User: The target is an ABC transporter substrate-binding protein.

Target sequence: MGAPADPLILSQRSRIVRFAVEHRIPAMYEFREFVSDGGLLSYGPNLMEMFRRSAGYVDKILKGAKPADLPVEQASKFELVVNLKTAKALGLTIPPSILVRADQLIE

Starting minibinder sequence: SEENKEAIRFLKKIAEISKKEHDAFVEEETKDLPEEERKRIVKAFSKVVGEMYGRMIERFIAENQ

Predicted complex (target, then binder):
């Protein structure tokens, strides 16, 4: 398992995003769920894929797989997600070099 | 490349702003705690958040070389 998300930051997600929105702060977050809540952008692993992968390993071990026989987990690809609606509200121009790399643009 | 440098500069700027926002959030959320406890929490959070943004920037650079 790669490094886990900080539970305190994740548990306070909506409050953190609201604080940034109220103060008109262009902020970056680790997980796309922050952007779904109105955050400007995120760059990090897909949280749900990480949980699903971990659950799959546990299931295989419960069915008799030896941990040594499980494939070595590759690090999750980081996803870049940009909320264009939030960028517009902040009056912020996102550089083209970021837009072309984004895995998702939210409008 | 020049496009990679532009993207890295932008993300570094946003990361700096974001760290200040997280620090400000934690200071507000802990303002009613005893001072020594507040100092410990604020310091620990600031370190974790700083390391998080550092890893994000390192990963972006590595993936876009």
């Amino acid at each position: 398992m790669g490094a886990p998300a900080d539970p305190l930051i994740l548990s306070q997600r909506s409050r953190i995003v609201r604080f940034a929105v109220e103060h008109r702060i262009p902020a970056m977050y680790e997980f796309r769920e922050f952007v779904s809540d109105g955050g400007l952008l995120s760059y990090g692993p897909n949280l749900m894929e990480m949980f699903r992968r971990s659950a799959g390993y546990v299931d295989k071990i419960l069915k008799g797989a030896k941990p040594a026989d499980l494939p070595v987990e590759q690090a999750s690809k980081f996803e870049l997600v940009v909320n264009l609606k939030t960028a517009k509200a902040l009056g912020l121009t996102i550089p083209p070099s970021i837009l072309v790399r984004a895995d998702q643009l939210i409008e | 490349s020049e496009e990679n440098k532009e993207a890295i500069r932008f993300l570094k700027k946003i990361a700096e702003i974001s760290k200040k926002e997280h620090d400000a959030f934690v200071e507000e959320e802990t303002k009613d705690l005893p001072e020594e406890e507040r100092k410990r929490i604020v310091k620990a959070f600031s370190k974790v958040v700083g390391e998080m943004y550092g890893r994000m920037i390192e990963r972006f650079i590595a993936e876009n070389q």

Every structure and binding outcome discussed here is a computational prediction, not a measurement.

Is Ala24Ser/Phe25Val in the binder a neutral change as far as binding goes?

Advisor: No, it's predicted to be detrimental. In the binder's first helix, Ala24 rests against target Phe19, while Phe25 spans target Arg15, Ile16 and Phe19. Serine makes no steady contact, and the shorter valine reaches only Phe19. Reduced coverage of this target helix probably explains the loss. The starting sequence remains the working design.

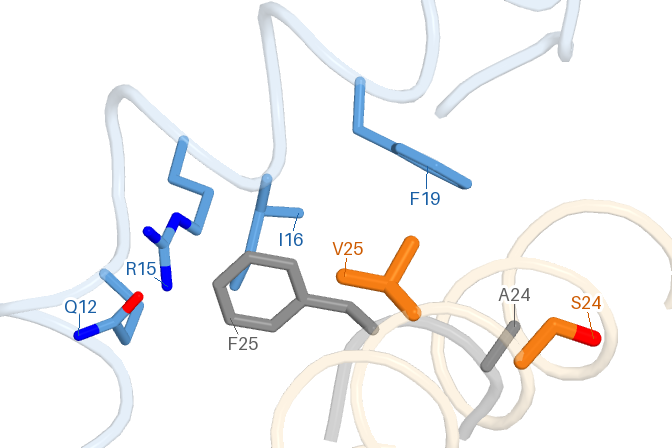
Ala24Ser and Phe25Val beside target Arg15, Ile16 and Phe19, with old side chains gray, new ones orange and target residues blue. These views use one predicted model apiece and draw its polar contacts as dashes; some don't hold up in repeat predictions, and the text doesn't count them.

User: Is the Glu6Arg/Phe25Met/Met56Asn design worth pursuing for binding?

Advisor: No, it's predicted to bind far worse. In the working design, Glu6 touches target Pro95 and hydrogen-bonds to Ser97, Phe25 covers the patch around target Phe19, and Met56, in the second helix, lies against target Met28, Glu30 and Tyr43. The new design cannot be placed reliably on the target. Lost nonpolar packing is a plausible cause, but no single swap can be blamed.

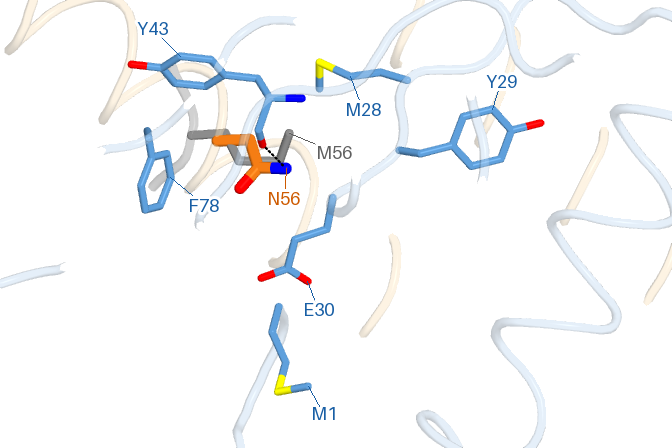
Met56Asn with target Met28, Glu30 and Tyr43.

User: Where does Leu11Val/Phe60Val stand relative to the working design?

Advisor: Far behind it in predicted binding. Leu11 in the first helix contacts target Ile98, and Phe60 in the second lies against target Tyr43 and Arg101. No dependable arrangement emerges with the valines. Both are smaller and less suited to helices, so they may leave gaps or unsettle the binder.

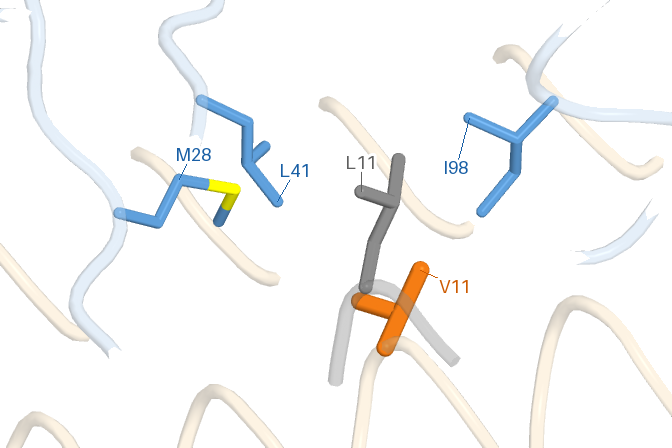
Leu11Val with target Met28, Leu41 and Ile98.

User: Is Ala7Ser/Leu11Glu/Ile17Glu neutral for binding?

Advisor: No, the modelled effect is detrimental. These first-helix positions keep their neighbors, target Ile98 for 7 and 11 and target Pro26 for 17. Ser7 gains a hydrogen bond to target Ser97, while binder Glu6 loses its own. The likely cost is holding charged glutamates against nonpolar side chains, which offer nothing to replace the water they shed.

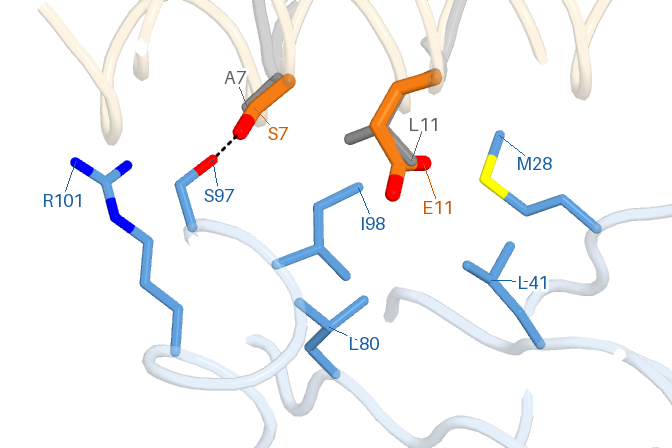
Ala7Ser and Leu11Glu with target Met28, Leu41, Ser97 and Ile98.

User: Is Phe10Tyr/Leu11Phe worth pursuing?

Advisor: Not for binding, which is predicted to be about unchanged. Tyr10 keeps an aromatic ring against target Pro95 and Ile98. Position 11 trades target Ile98 for Met28 and Tyr43, and binder Ala7 shifts from target Ile98 to Ser97. The gains and losses seem to cancel, and the working design stays as it is.

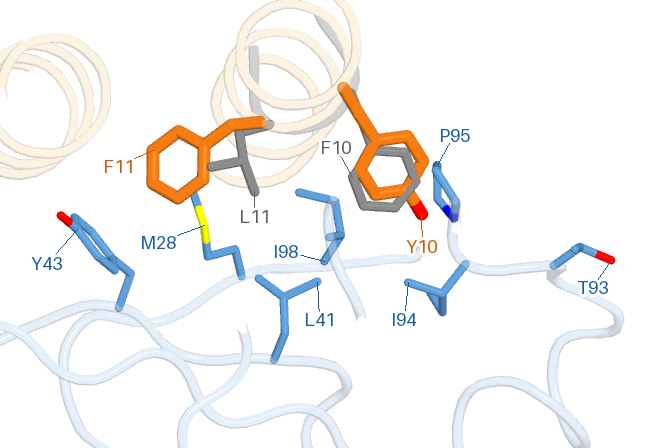
Phe10Tyr and Leu11Phe with target Met28, Tyr43, Pro95 and Ile98.

User: How does Ala7Tyr/Ala15Tyr/Val49Met compare with the working design?

Advisor: It falls far behind in the predictions. Ala7 sits against target Ile98, Ala15 grazes target Met28, and Val49, in the second helix, only brushes target Ile9. All three swaps add bulk, and the resulting complex is too uncertain to read contacts from. There may be too little room, either at the interface or between the binder's helices.

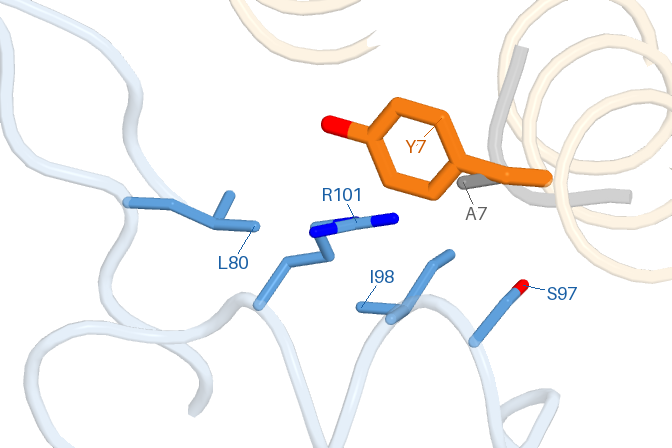
Ala7Tyr with target Ser97, Ile98 and Arg101.

User: Is Ile17Gln/Glu29Lys a neutral change?

Advisor: No, it's expected to weaken binding. Glu29, late in the first helix, forms a salt bridge with target Arg15, and lysine puts a positive charge beside that arginine instead. Gln17 still meets target Pro26, but with a more polar side chain. Charge repulsion and a poorer match to the proline ring could both contribute.

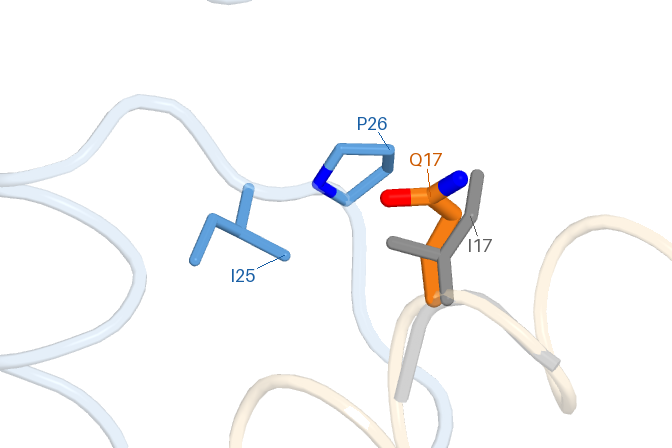
Ile17Gln with target Ile25 and Pro26.

User: Is the Asn4Gly/Ser18Lys design worth taking further?

Advisor: No, its computed binding is far worse. In the first helix, Asn4 hydrogen-bonds to target Arg101, while Ser18 tucks against target Ala27 and hydrogen-bonds to the backbone of Met28. The altered binder finds no convincing position. Lysine is probably too long for a site so near the target's backbone, and glycine both removes a bonding side chain and tends to loosen helices.

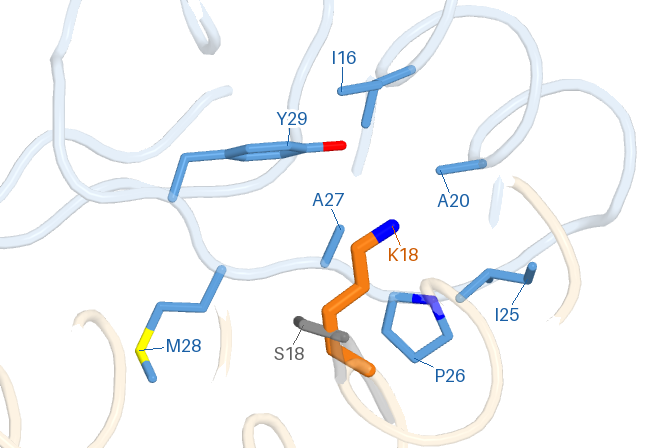
Ser18Lys with target Ala27, Met28 and Tyr29.

User: Where does Leu11Phe/His22Tyr stand against the working design?

Advisor: About level in predicted binding, so it isn't kept. Phe11 retains target Ile98 and adds Met28, Leu41 and Leu80. Position 22, in the first helix, moves from target Ile16 and Tyr29 to Ile25 and Ala27. The whole binder shifts, and Ser18 loses its hydrogen bond to target Met28, which may offset the added packing.

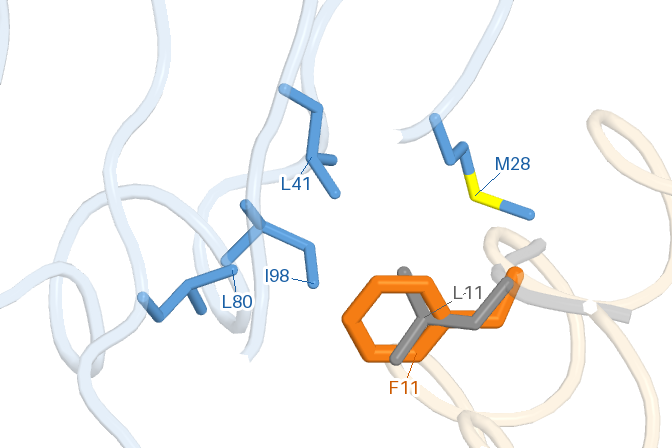
Leu11Phe with target Met28, Leu41, Leu80 and Ile98.

User: Is Phe10Ala/Met56Leu neutral as far as binding goes?

Advisor: No, it's predicted to be strongly detrimental. Alanine removes the ring that covers target Pro95 and Ile98. Leucine keeps position 56 nonpolar, but its branched shape may fit less easily among target Met28, Glu30 and Tyr43. With no trustworthy model of the new complex, either explanation is tentative.

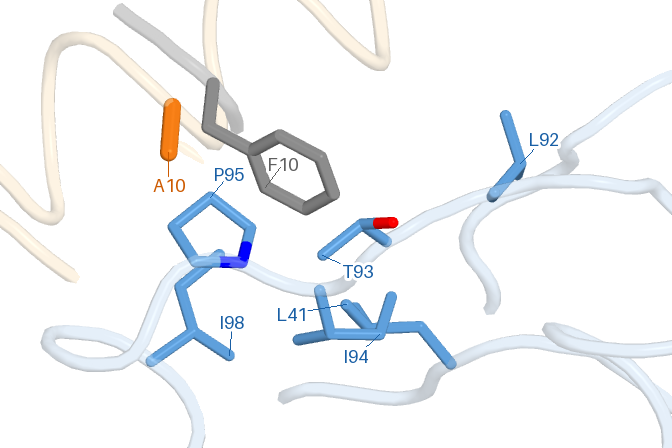
Phe10Ala with target Ile94, Pro95 and Ile98.

User: Is Phe60Gln/Glu63Asp worth pursuing for binding?

Advisor: No, it's expected to bind far worse. Near the end of the second helix, Gln60 still touches target Tyr43 but loses phenylalanine's contact with Arg101. Asp63 hydrogen-bonds to target Tyr43, whereas Glu63 only skims that residue and Phe78. The new bond apparently cannot make up for losing a broad nonpolar ring, though the swaps aren't separated here.

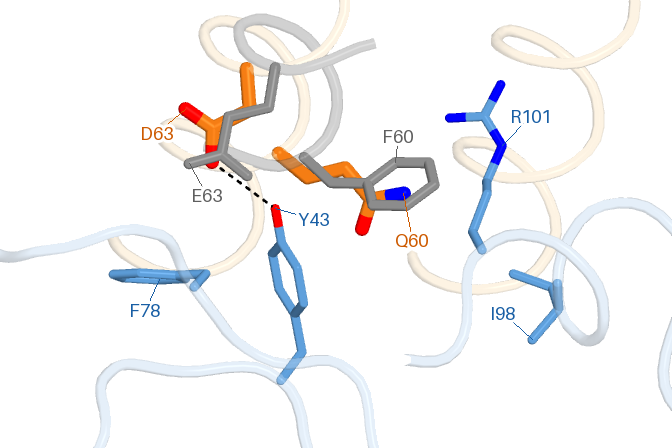
Phe60Gln and Glu63Asp with target Tyr43, Phe78 and Arg101.

User: Where does Met56Tyr/Phe60Ala stand relative to the working design?

Advisor: Far behind, by prediction. Binder Met56 and Phe60 lie one helical turn apart, and both press on target Tyr43. After the swaps, the binder's placement is unresolved. A rigid tyrosine may crowd the first site while alanine leaves the second empty, consistent with the poor showing of the Val60 and Gln60 designs.

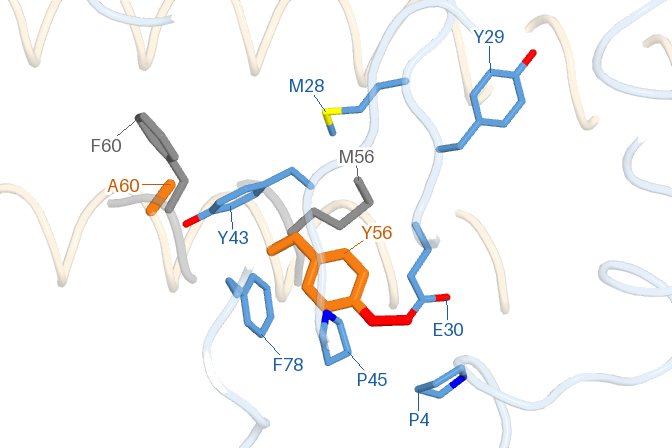
Met56Tyr and Phe60Ala with target Met28, Glu30 and Tyr43.

User: Is Phe45Tyr/Arg59Gln a neutral change for binding?

Advisor: No, it's predicted to be beneficial, and this becomes the working design. Both swaps are in the second helix. Tyr45 keeps target Leu8 and also reaches Ile9. Gln59 stays against target Tyr43 and Phe78 but gives up arginine's hydrogen bond to the Ser76 backbone. Nearby, new hydrogen bonds join the backbone of binder Phe60 to target Tyr43, and binder Glu63 to the backbone of target Phe78. The gain could come from either swap or both.

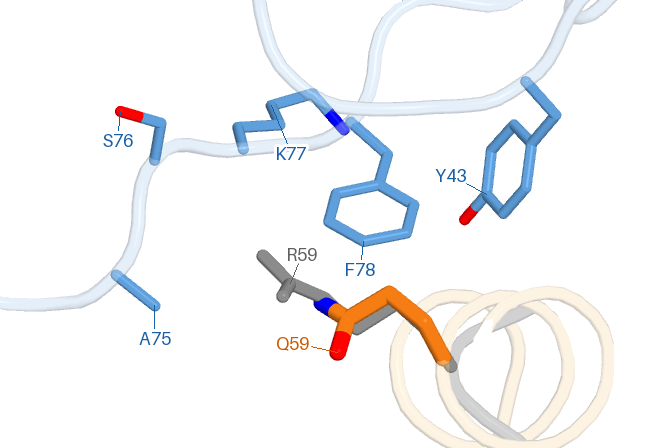
Arg59Gln with target Tyr43, Ser76 and Phe78.

User: Is adding Leu11Phe/Glu21Met/His22Met worth pursuing?

Advisor: Yes, it's modelled to bind better, and all three swaps join the working design. Glu21 touches target Phe19 and Ile25, whereas Met21 also reaches Ile16, Ala20 and Tyr29. Met22 keeps target Ile16 and adds Ile9, and position 11 moves from target Ile98 to Met28 and Tyr43. The hydrogen bonds just gained by binder Phe60 and Glu63 disappear.

Flexible, nonpolar methionines plausibly suit this hydrophobic patch better than glutamate and histidine. The earlier Phe11 designs come out level, which hints that the methionines matter, but those designs carry other swaps too.

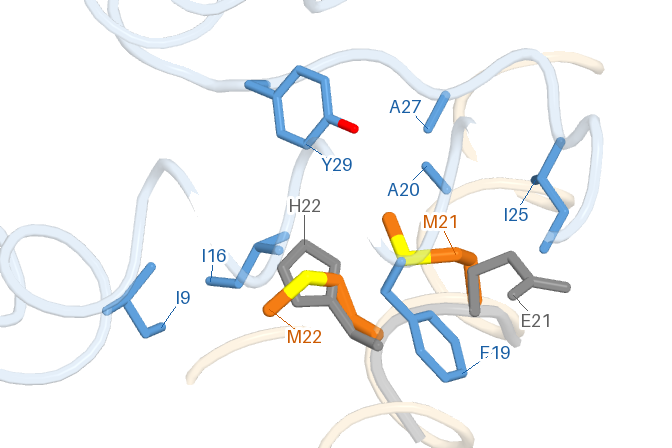
Glu21Met and His22Met with target Ile9, Ile16, Phe19, Ile25 and Tyr29.

User: Where does Ile14Met/Gln59Arg stand against this working design?

Advisor: Roughly level in computed binding, so neither swap is carried forward. In the first helix, Met14 keeps target Met28 but exchanges Pro26 and Ala27 for Leu41. Arg59 recovers the hydrogen bond to the backbone of target Ser76. Unless the two effects cancel, glutamine at 59 is probably not essential to the earlier gain.

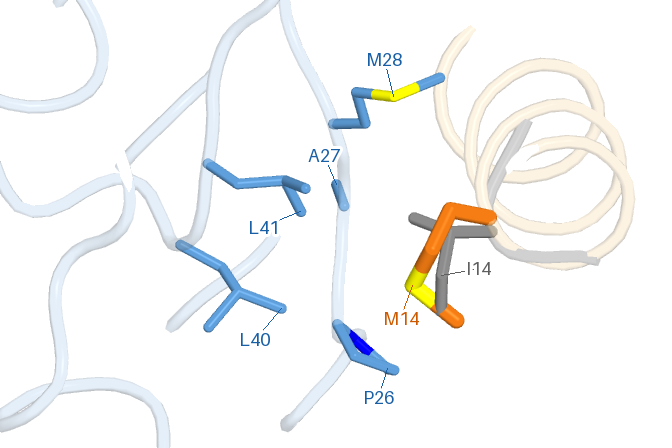
Ile14Met with target Pro26, Ala27, Met28 and Leu41.

User: Is Ala44Glu/Glu51Lys/Met52Gln neutral for binding?

Advisor: Yes, it's predicted to be about neutral, and the working design stands. All three lie in the second helix. Position 44 goes from no steady contact to a glancing one with target Met1, and 51 has no lasting contact either way. Gln52 stays against target Glu30 and adds a hydrogen bond to it, perhaps worth little more than the bonds to water it replaces.

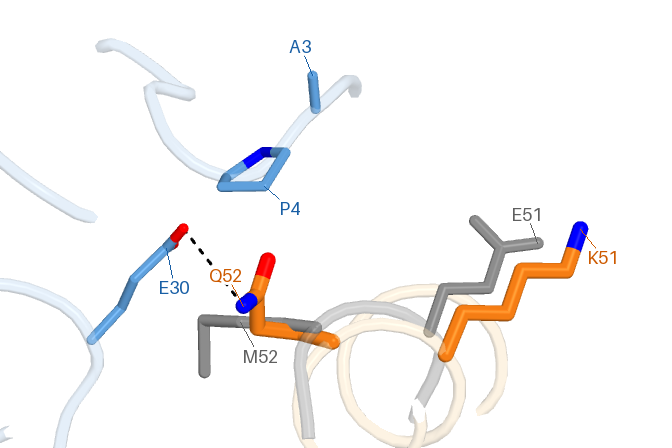
Glu51Lys and Met52Gln with target Ala3, Pro4 and Glu30.

User: Which design is best overall?

Advisor: The one carrying Leu11Phe/Glu21Met/His22Met/Phe45Tyr/Arg59Gln. It's predicted to bind far better than the starting design, with a confidently modelled interface.

Final sequence: SEENKEAIRFFKKIAEISKKMMDAFVEEETKDLPEEERKRIVKAYSKVVGEMYGRMIEQFIAENQ

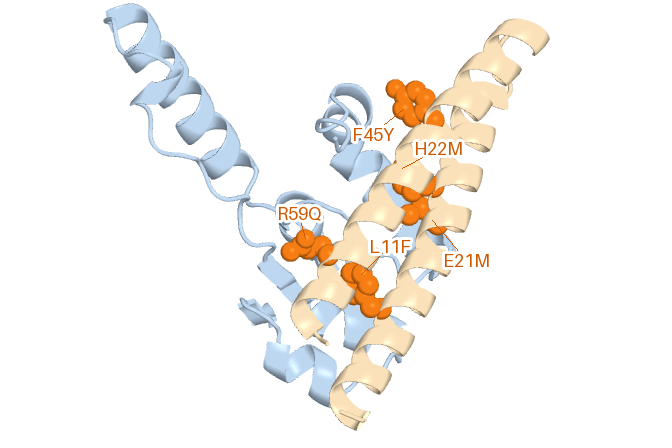
The final complex, with the target pale blue, the binder pale orange and side chains that differ from the start as orange spheres.

User: What does this target want from a binder?

Advisor: The predictions favor broad nonpolar contact from both helices. On the binder's first helix, that means an aromatic ring at 10 for target Pro95 and Ile98, and hydrophobic residues at 11, 14 and 17 along target Pro26 to Met28. Methionines at 21 and 22 and phenylalanine at 25 cover the patch around target Ile16 and Phe19. On the second helix, Met56 and Phe60 are favored against target Tyr43, with Tyr45 at target Leu8, while 52 and 59 appear more tolerant.

The favored design also keeps polar links: binder Asn4 and Asn64 to target Arg101, binder Ser18 and Tyr53 to the backbone of target Met28, and binder Glu29 to target Arg15.

The predictions argue against bulk at 7, 15 and 18, smaller side chains at 10, 11, 25 and 60, replacing Met56, charged or polar residues at 11 and 17, and a positive charge at 29. Because every design combines swaps, each of these preferences is an inference.